An aspartate at the end of a helix, just ahead of a glycine-phenylalanine loop, was the landmark of this site on a DUF952-domain-containing protein from Dothideomycetes. The binder was a 125-residue nanobody. All structures and binding outcomes here were computed, not measured.

Target sequence: MPPTPPPTHLYKILPTAPPSPLPPTLPLSDLDKSDGFIHLSTASQVPGTAARFFADSAELWLLKIRLDAVHGGVDGGEVKWEAVEIEGEVVEFPHLFGGEGLGVGNVEEVVRVERGMGWGGLRVE

Starting nanobody: QVQLQESGGGLVQPGGSLRLSCAASGFTLSDYNISWVRQAPGEGREWVSYIKPPFGPKYYADSVKGRFTIARDNVKNTLYLLMDSLKSDDTAVYYCARLDGGPPRSVVNSENAVWGQGTQVTVSS

The two are predicted to dock like this:
């Protein structure tokens, strides 16, 4: 179930720096390949996701993406808001299905962030 | 020999509950993405739920979320589908399935998945 109102931007969290300049299509992570969709996060979900799944990373790169650049576009991409139960907690995550993936055509900004004292304190706008 | 065997189906009234079981032999359930899939009379296969190794997360189709719960008992090597608030359109044969490689939802179209024989669920007043 999508948030109301839907966010204007979503984020892809990378544990290593993406190529610069960005290619037309970034390679999928092993997790994205295995699951059959690209894992995305809202701005508010990024700190929790980083803390839970990237705790050992001292730095991360966020790909800032407009929702309307990946959902319903000419490449056939669709963002689905899926309920995922993790350790007894249910969270609605945006998952990108189909389309041509992420790359220079739909990534608005690449933001490097540092863990500092912990990912829980990260502010994403 | 790798095998999956479903049980626990039956006839229930609308609003009722059932627990389906899927006993696995020849492999360790918690090492794989395992899915519940259903097929209503005269219809194609519909993915219902899956659970990722080794400890979740759990995913649900929109048609069943909030009503169905997937669970795994690693000691018994058994998968469960706990079904509550059953409706007439939940009537189907329910299968558990293991897909070796590829996105878990693609199991509905796969010729290379391991399937059980299915268990009938009938929701009728």
């Amino acid at each position: 179930m999508p948030p109301t109102p839907p966010p204007t931007h979503l984020y892809k969290i990378l544990p290593t720096a993406p190529p610069s300049p960005l290619p037309p299509t970034l390679p999928l992570s092993d997790l994205d390949k295995s699951d059959g969709f690209i894992h995305l996060s809202t701005a508010s979900q990024v700190p929790g996701t980083a803390a839970r799944f990237f705790a050992d990373s001292a730095e991360l790169w966020l790909l800032k993406i407009r929702l309307d650049a990946v959902h319903g576009g000419v490449d056939g991409g669709e963002v689905k808001w899926e309920a995922v139960e993790i350790e007894g907690e249910v969270v609605e995550f945006p998952h990108l299905f189909g389309g041509e993936g992420l790359g220079v055509g739909n990534v608005e900004e690449v933001v490097r962030v540092e863990r500092g004292m912990g990912w829980g304190g990260l502010r994403v706008e | 020999q790798v095998q999956l065997q479903e049980s626990g189906g039956g006839l229930v009234q609308p609003g009722g509950s059932l627990r389906l079981s899927c006993a696995a032999s020849g492999f360790t359930l918690s090492d794989y993405n395992i899915s519940w899939v259903r097929q209503a009379p005269g219809e194609g296969r519909e993915w219902v739920s899956y659970i990722k190794p080794p400890f979740g997360p759990k995913y649900y189709a929109d048609s069943v979320k909030g009503r169905f719960t997937i669970a795994r008992d690693n000691v018994k090597n058994t998968l469960y589908l706990l079904m509550d608030s059953l409706k007439s359109d939940d009537t189907a044969v329910y299968y558990c399935a293991r897909l070796d490689g590829g996105p878990p939802r693609s199991v509905v179209n796969s010729e290379n998945a391991v399937w059980g024989q299915g268990t009938q669920v009938t929701v009728s007043s």

Numbering runs sequentially along each chain and follows no antibody scheme. At the start, that aspartate, the target's Asp35, formed a salt bridge with the binder's Lys52 and lay against its Pro103 and Pro104. Binder residues 57 to 60 met the target strand carrying Val84, Glu85 and Ile86. Each swap was made on the baseline, meaning the best design so far, and judged against it.

## Design 1: K52S

The model output for K52S was impaired binding to the target. Lys52, in CDR2, had paired with the target's Asp35, whereas the serine variant could not be placed reliably. Serine is short and uncharged, so losing the salt bridge was the likely cause.

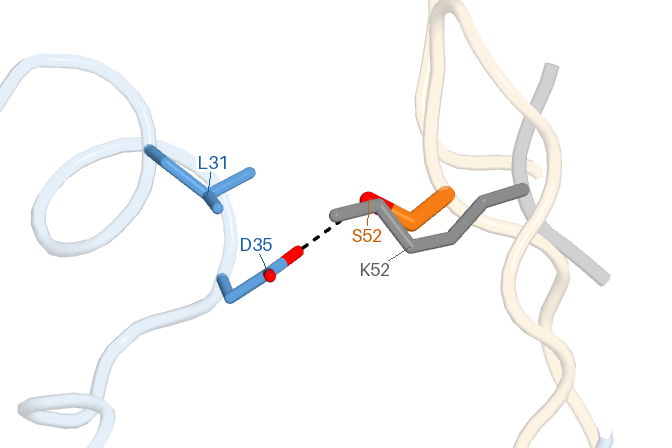
K52S near target Leu31 and Asp35, with the old side chain in gray, the new one in orange and target residues in blue. These views use one predicted model apiece and draw its polar contacts as dashes; the discussion ignores those that don't recur across predictions.

## Design 2: K52Y

With K52Y, the modelled complex seemed more loosely bound, and its arrangement was uncertain. Tyrosine offers more reach than serine and can donate a hydrogen bond, but that apparently did not replace a positive charge facing the target's Asp35.

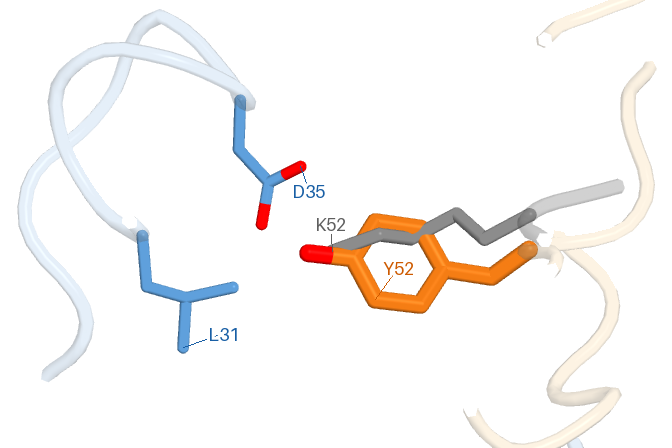
K52Y laid onto the baseline's pose, beside target Leu31 and Asp35.

## Design 3: Y59R

Adding Y59R to the binder was predicted to weaken binding. Tyr59, in CDR2, had rested against the target's Phe37 and Val84, while arginine gave no dependable pose. A flexible, charged side chain probably suited that nonpolar patch less well than a flat ring.

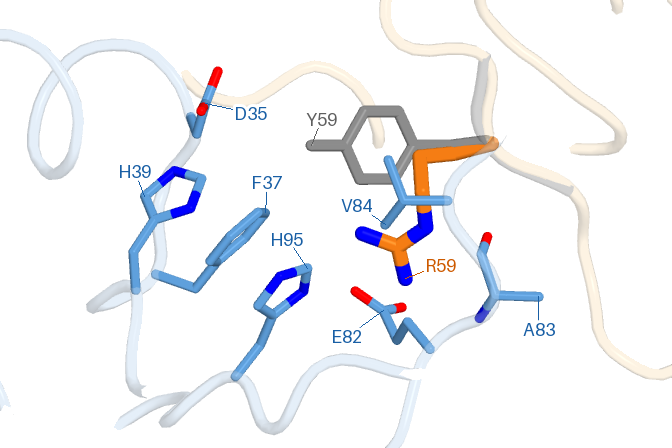
Y59R superimposed on the baseline's pose, among target residues including Phe37, Val84 and His95.

## Design 4: P103A

The P103A form was computed to grip the target less tightly. Pro103, in CDR3, had sat against the target's Asp35 and Gly36, and the alanine variant's contacts could not be read with confidence. Proline restricts the backbone, so removing it may have loosened the loop. The starting nanobody remained the baseline.

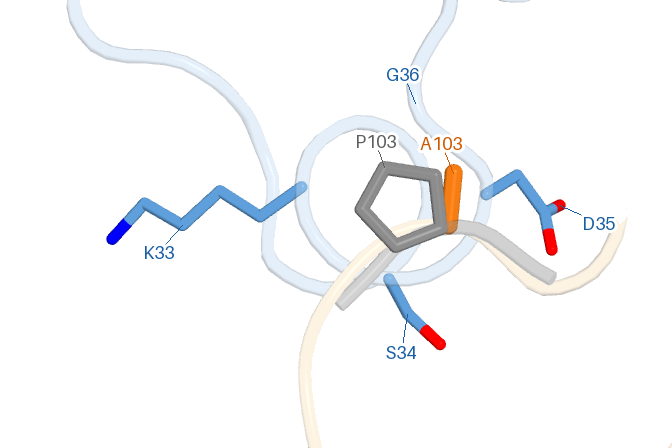
P103A beside the target stretch from Lys33 to Gly36.

## Design 5: F55G

For F55G, the model returned greatly improved binding. Neither phenylalanine nor glycine at this CDR2 position kept a consistent contact with the target, and the binder's Pro57 lost its packing against target Val84, so the contacts did not explain the gain. Glycine may have let the loop turn more easily. This design became the baseline.

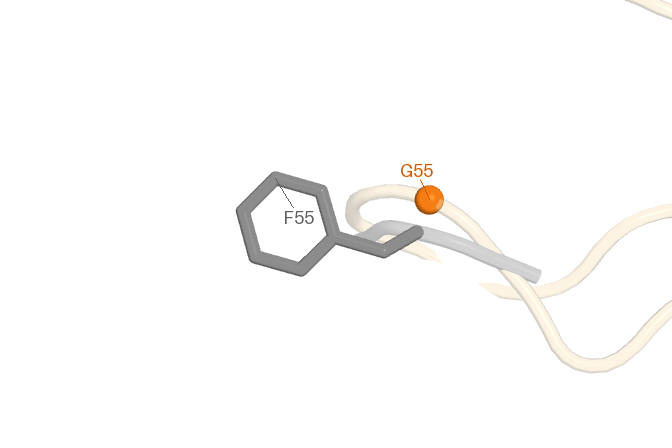
F55G, with no target residue near enough to be drawn.

## Design 6: Y59W

With Y59W, the predicted complex looked far more loosely bound. In the new baseline, Tyr59 touched the target's Phe37, Val84 and His95. Tryptophan kept those and added target Glu82, while the binder's Pro104 gained packing against Asp35. The contacts alone therefore did not account for the drop. Perhaps the larger ring fitted awkwardly in a space suited to tyrosine.

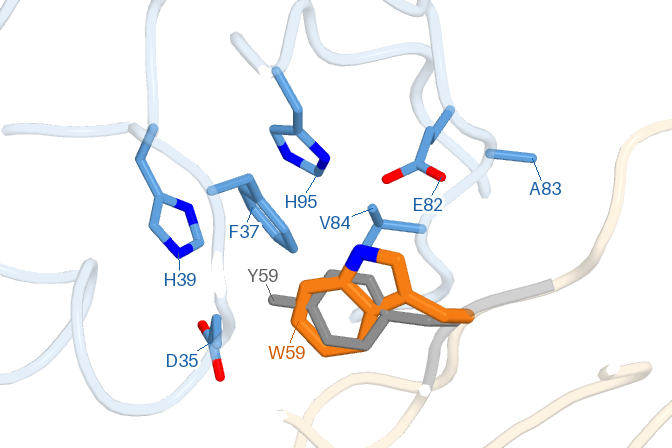
Y59W among target residues including Phe37, Glu82, Val84 and His95.

## Design 7: P57F

Putting P57F into the binder was expected to make binding weaker. Pro57, in CDR2, had leaned on the target's Ile86. Phenylalanine reached both Ile86 and target Phe53, and the binder's Pro104 again settled against Asp35. The extra packing did not pay off, possibly because proline's hold on the backbone mattered more.

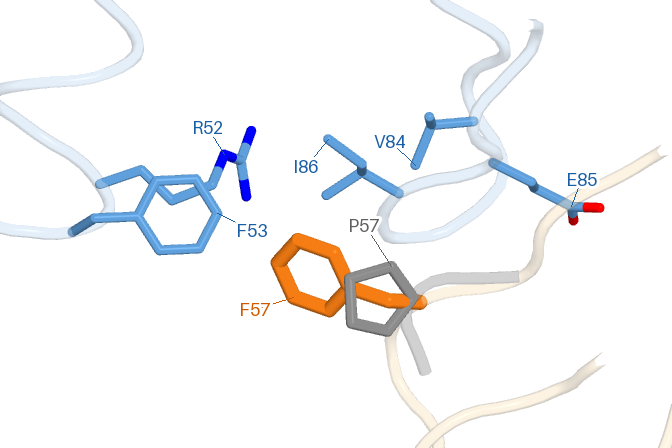
P57F with target residues including Phe53, Val84 and Ile86.

## Design 8: P57R

The P57R form gripped the target far less tightly in the prediction. Proline's contact with target Ile86 gave way to an uncertain pose. Like phenylalanine, arginine removed the backbone constraint, and it also brought a charge to a nonpolar contact, which could explain the larger penalty.

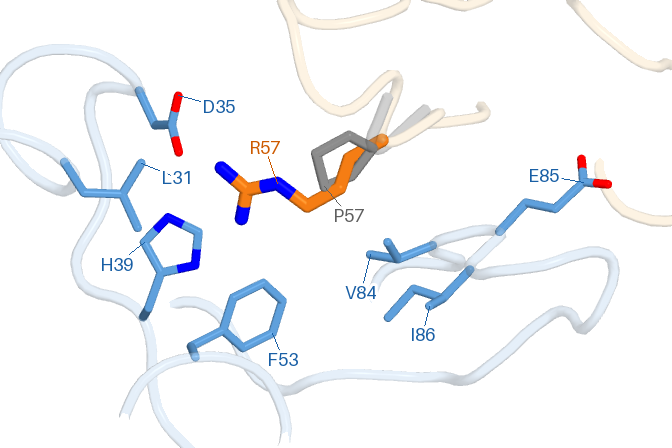
P57R with target residues including Asp35, Phe53 and Ile86.

## Design 9: K52A

The model's result for K52A was severely impaired binding. Alanine could not reproduce Lys52's salt bridge to target Asp35, and no reliable pose emerged. The charge pair evidently still mattered with Gly55 in the binder's loop.

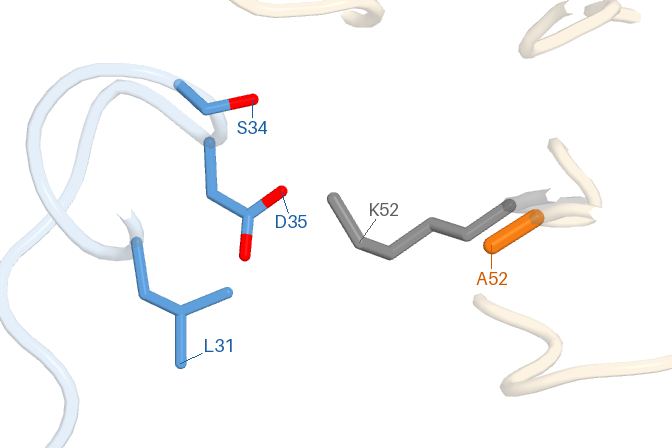
K52A laid onto the baseline's pose, near target Leu31, Ser34 and Asp35.

## Design 10: P103N

With P103N, the computed complex seemed much more loosely bound. Pro103 had packed against the target's Asp35 and Gly36, but the asparagine variant had no well-defined placement. A polar side chain failed as alanine had, which pointed to proline's ring shape or rigidity as the useful feature.

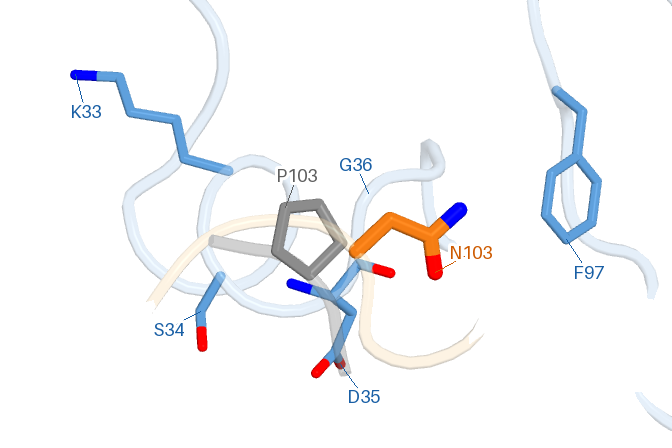
P103N beside target Lys33 to Gly36 and Phe97.

## Design 11: P104V

Adding P104V was predicted to make binding much tighter. In the baseline, Pro104 of CDR3 only grazed the target's Ser34 and Asp35, whereas valine made a backbone-to-backbone hydrogen bond with Ser34. The binder's Lys52 also gained a hydrogen bond to Ser34, although Pro103 lost its packing against Asp35.

Proline lacks a backbone NH, so valine may have helped by supplying that donor or by letting the loop settle differently. The swap joined F55G in the baseline.

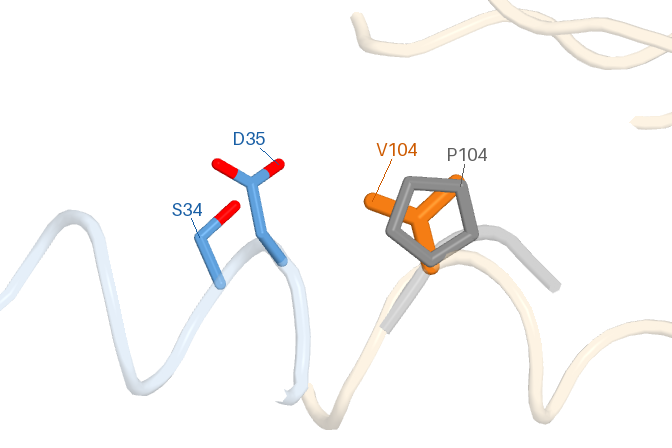
P104V next to target Ser34 and Asp35.

## Design 12: R105Q

The R105Q form had a far weaker predicted grip on the target. Arg105, in CDR3, had lain against the target's Phe37 and Phe97 while forming a salt bridge with Glu82. With glutamine, the model could not settle on a pose. Being shorter and neutral, glutamine probably could not serve both the aromatic rings and the acid.

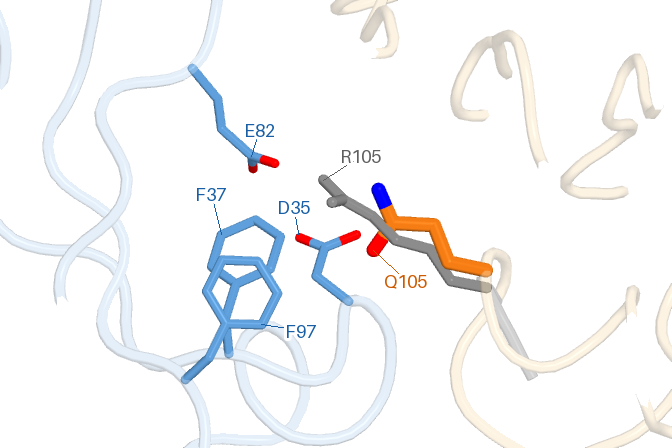
R105Q overlaid on the baseline's pose, with target Asp35, Phe37, Glu82 and Phe97.

## Design 13: K52I

The model output for K52I was sharply impaired binding. By now Lys52 packed against the target's Leu31 and Asp35 and hydrogen-bonded to Ser34, on top of its salt bridge. Isoleucine gave no trustworthy pose. It offers nonpolar bulk but no charged tip, which was the likely shortcoming of serine, tyrosine and alanine too.

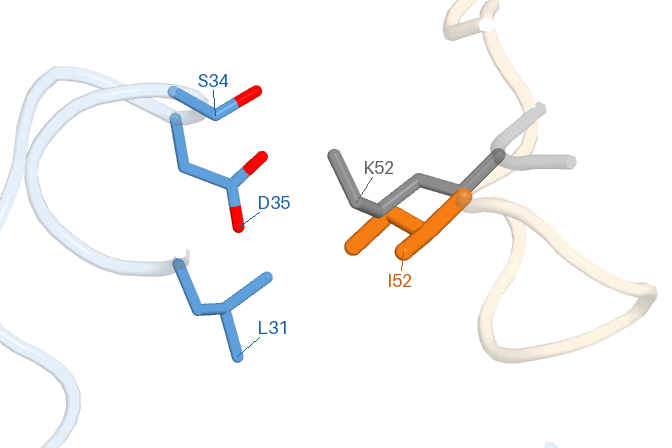
K52I near target Leu31, Ser34 and Asp35.

## Design 14: P103G

With P103G, the modelled complex appeared far more loosely bound. Pro103 had been touching just the target's Gly36, yet replacing it left the binder's position uncertain. So large a loss from so modest a contact suggested that proline was shaping CDR3, a job for which flexible glycine is poorly suited.

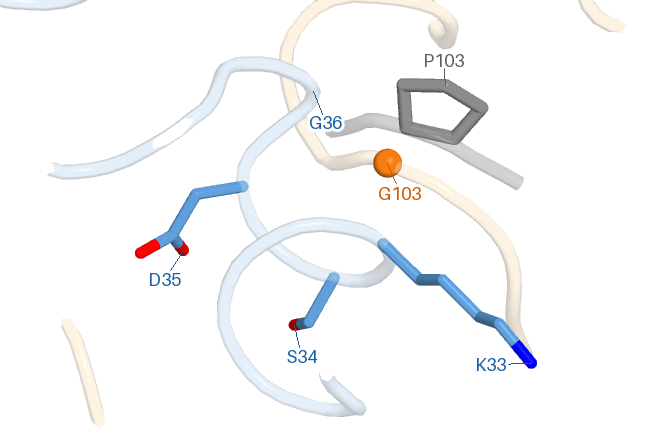
P103G alongside target Lys33, Ser34, Asp35 and Gly36.

## Design 15: V107I

Adding V107I was expected to tighten binding. Neither residue at this CDR3 position held a lasting contact with the target. However, the binder's Val104 and Arg105 both gained packing against target Asp35, and Arg105 added a backbone-to-backbone hydrogen bond to it. The slightly larger side chain may have acted indirectly by adjusting the loop. The swap was kept.

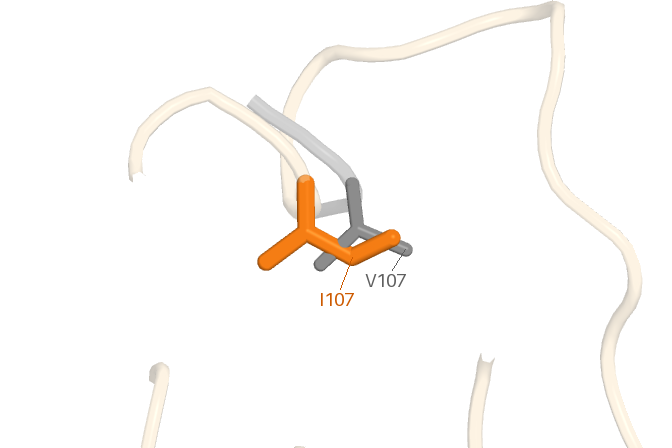
V107I, with no target residue close enough to appear.

## The best design and what the target wanted

The best design combined F55G/P104V/V107I. It was predicted to bind far better than the start, with a confidently modelled interface.

Final nanobody: QVQLQESGGGLVQPGGSLRLSCAASGFTLSDYNISWVRQAPGEGREWVSYIKPPGGPKYYADSVKGRFTIARDNVKNTLYLLMDSLKSDDTAVYYCARLDGGPVRSIVNSENAVWGQGTQVTVSS

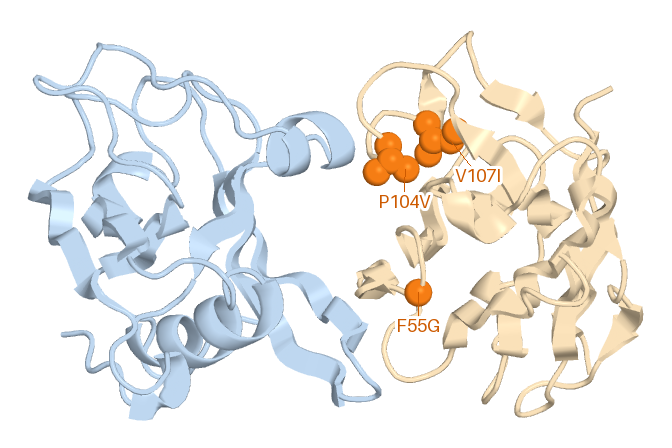
The whole final complex, with the target in pale blue, the binder in pale orange and side chains that differ from the start as orange spheres.

The predictions favored a binder that surrounded the target's Asp35, with a salt bridge from Lys52, a hydrogen bond from Tyr50 and packing from Val104 and Arg105. Those last two also bonded through their backbones to target Ser34 and Asp35, respectively. Position 105 called for a long, positive side chain that could reach target Glu82 while lying against Phe37 and Phe97.

Along the target's strand, the binder's Lys58 and Tyr60 held Glu85, and framework Lys65 paired with target Glu92, though none of these was varied. Tyrosine was the preferred fit at binder position 59, against the target's Phe37, His39, Val84 and His95.

In the binder's loops, the predictions favored proline at 57 and 103, but valine over proline at 104, along with glycine at 55 and isoleucine at 107. They argued against neutral residues at 52 or 105, arginine at 57 or 59, and larger rings at 57 or 59, even when those added contacts.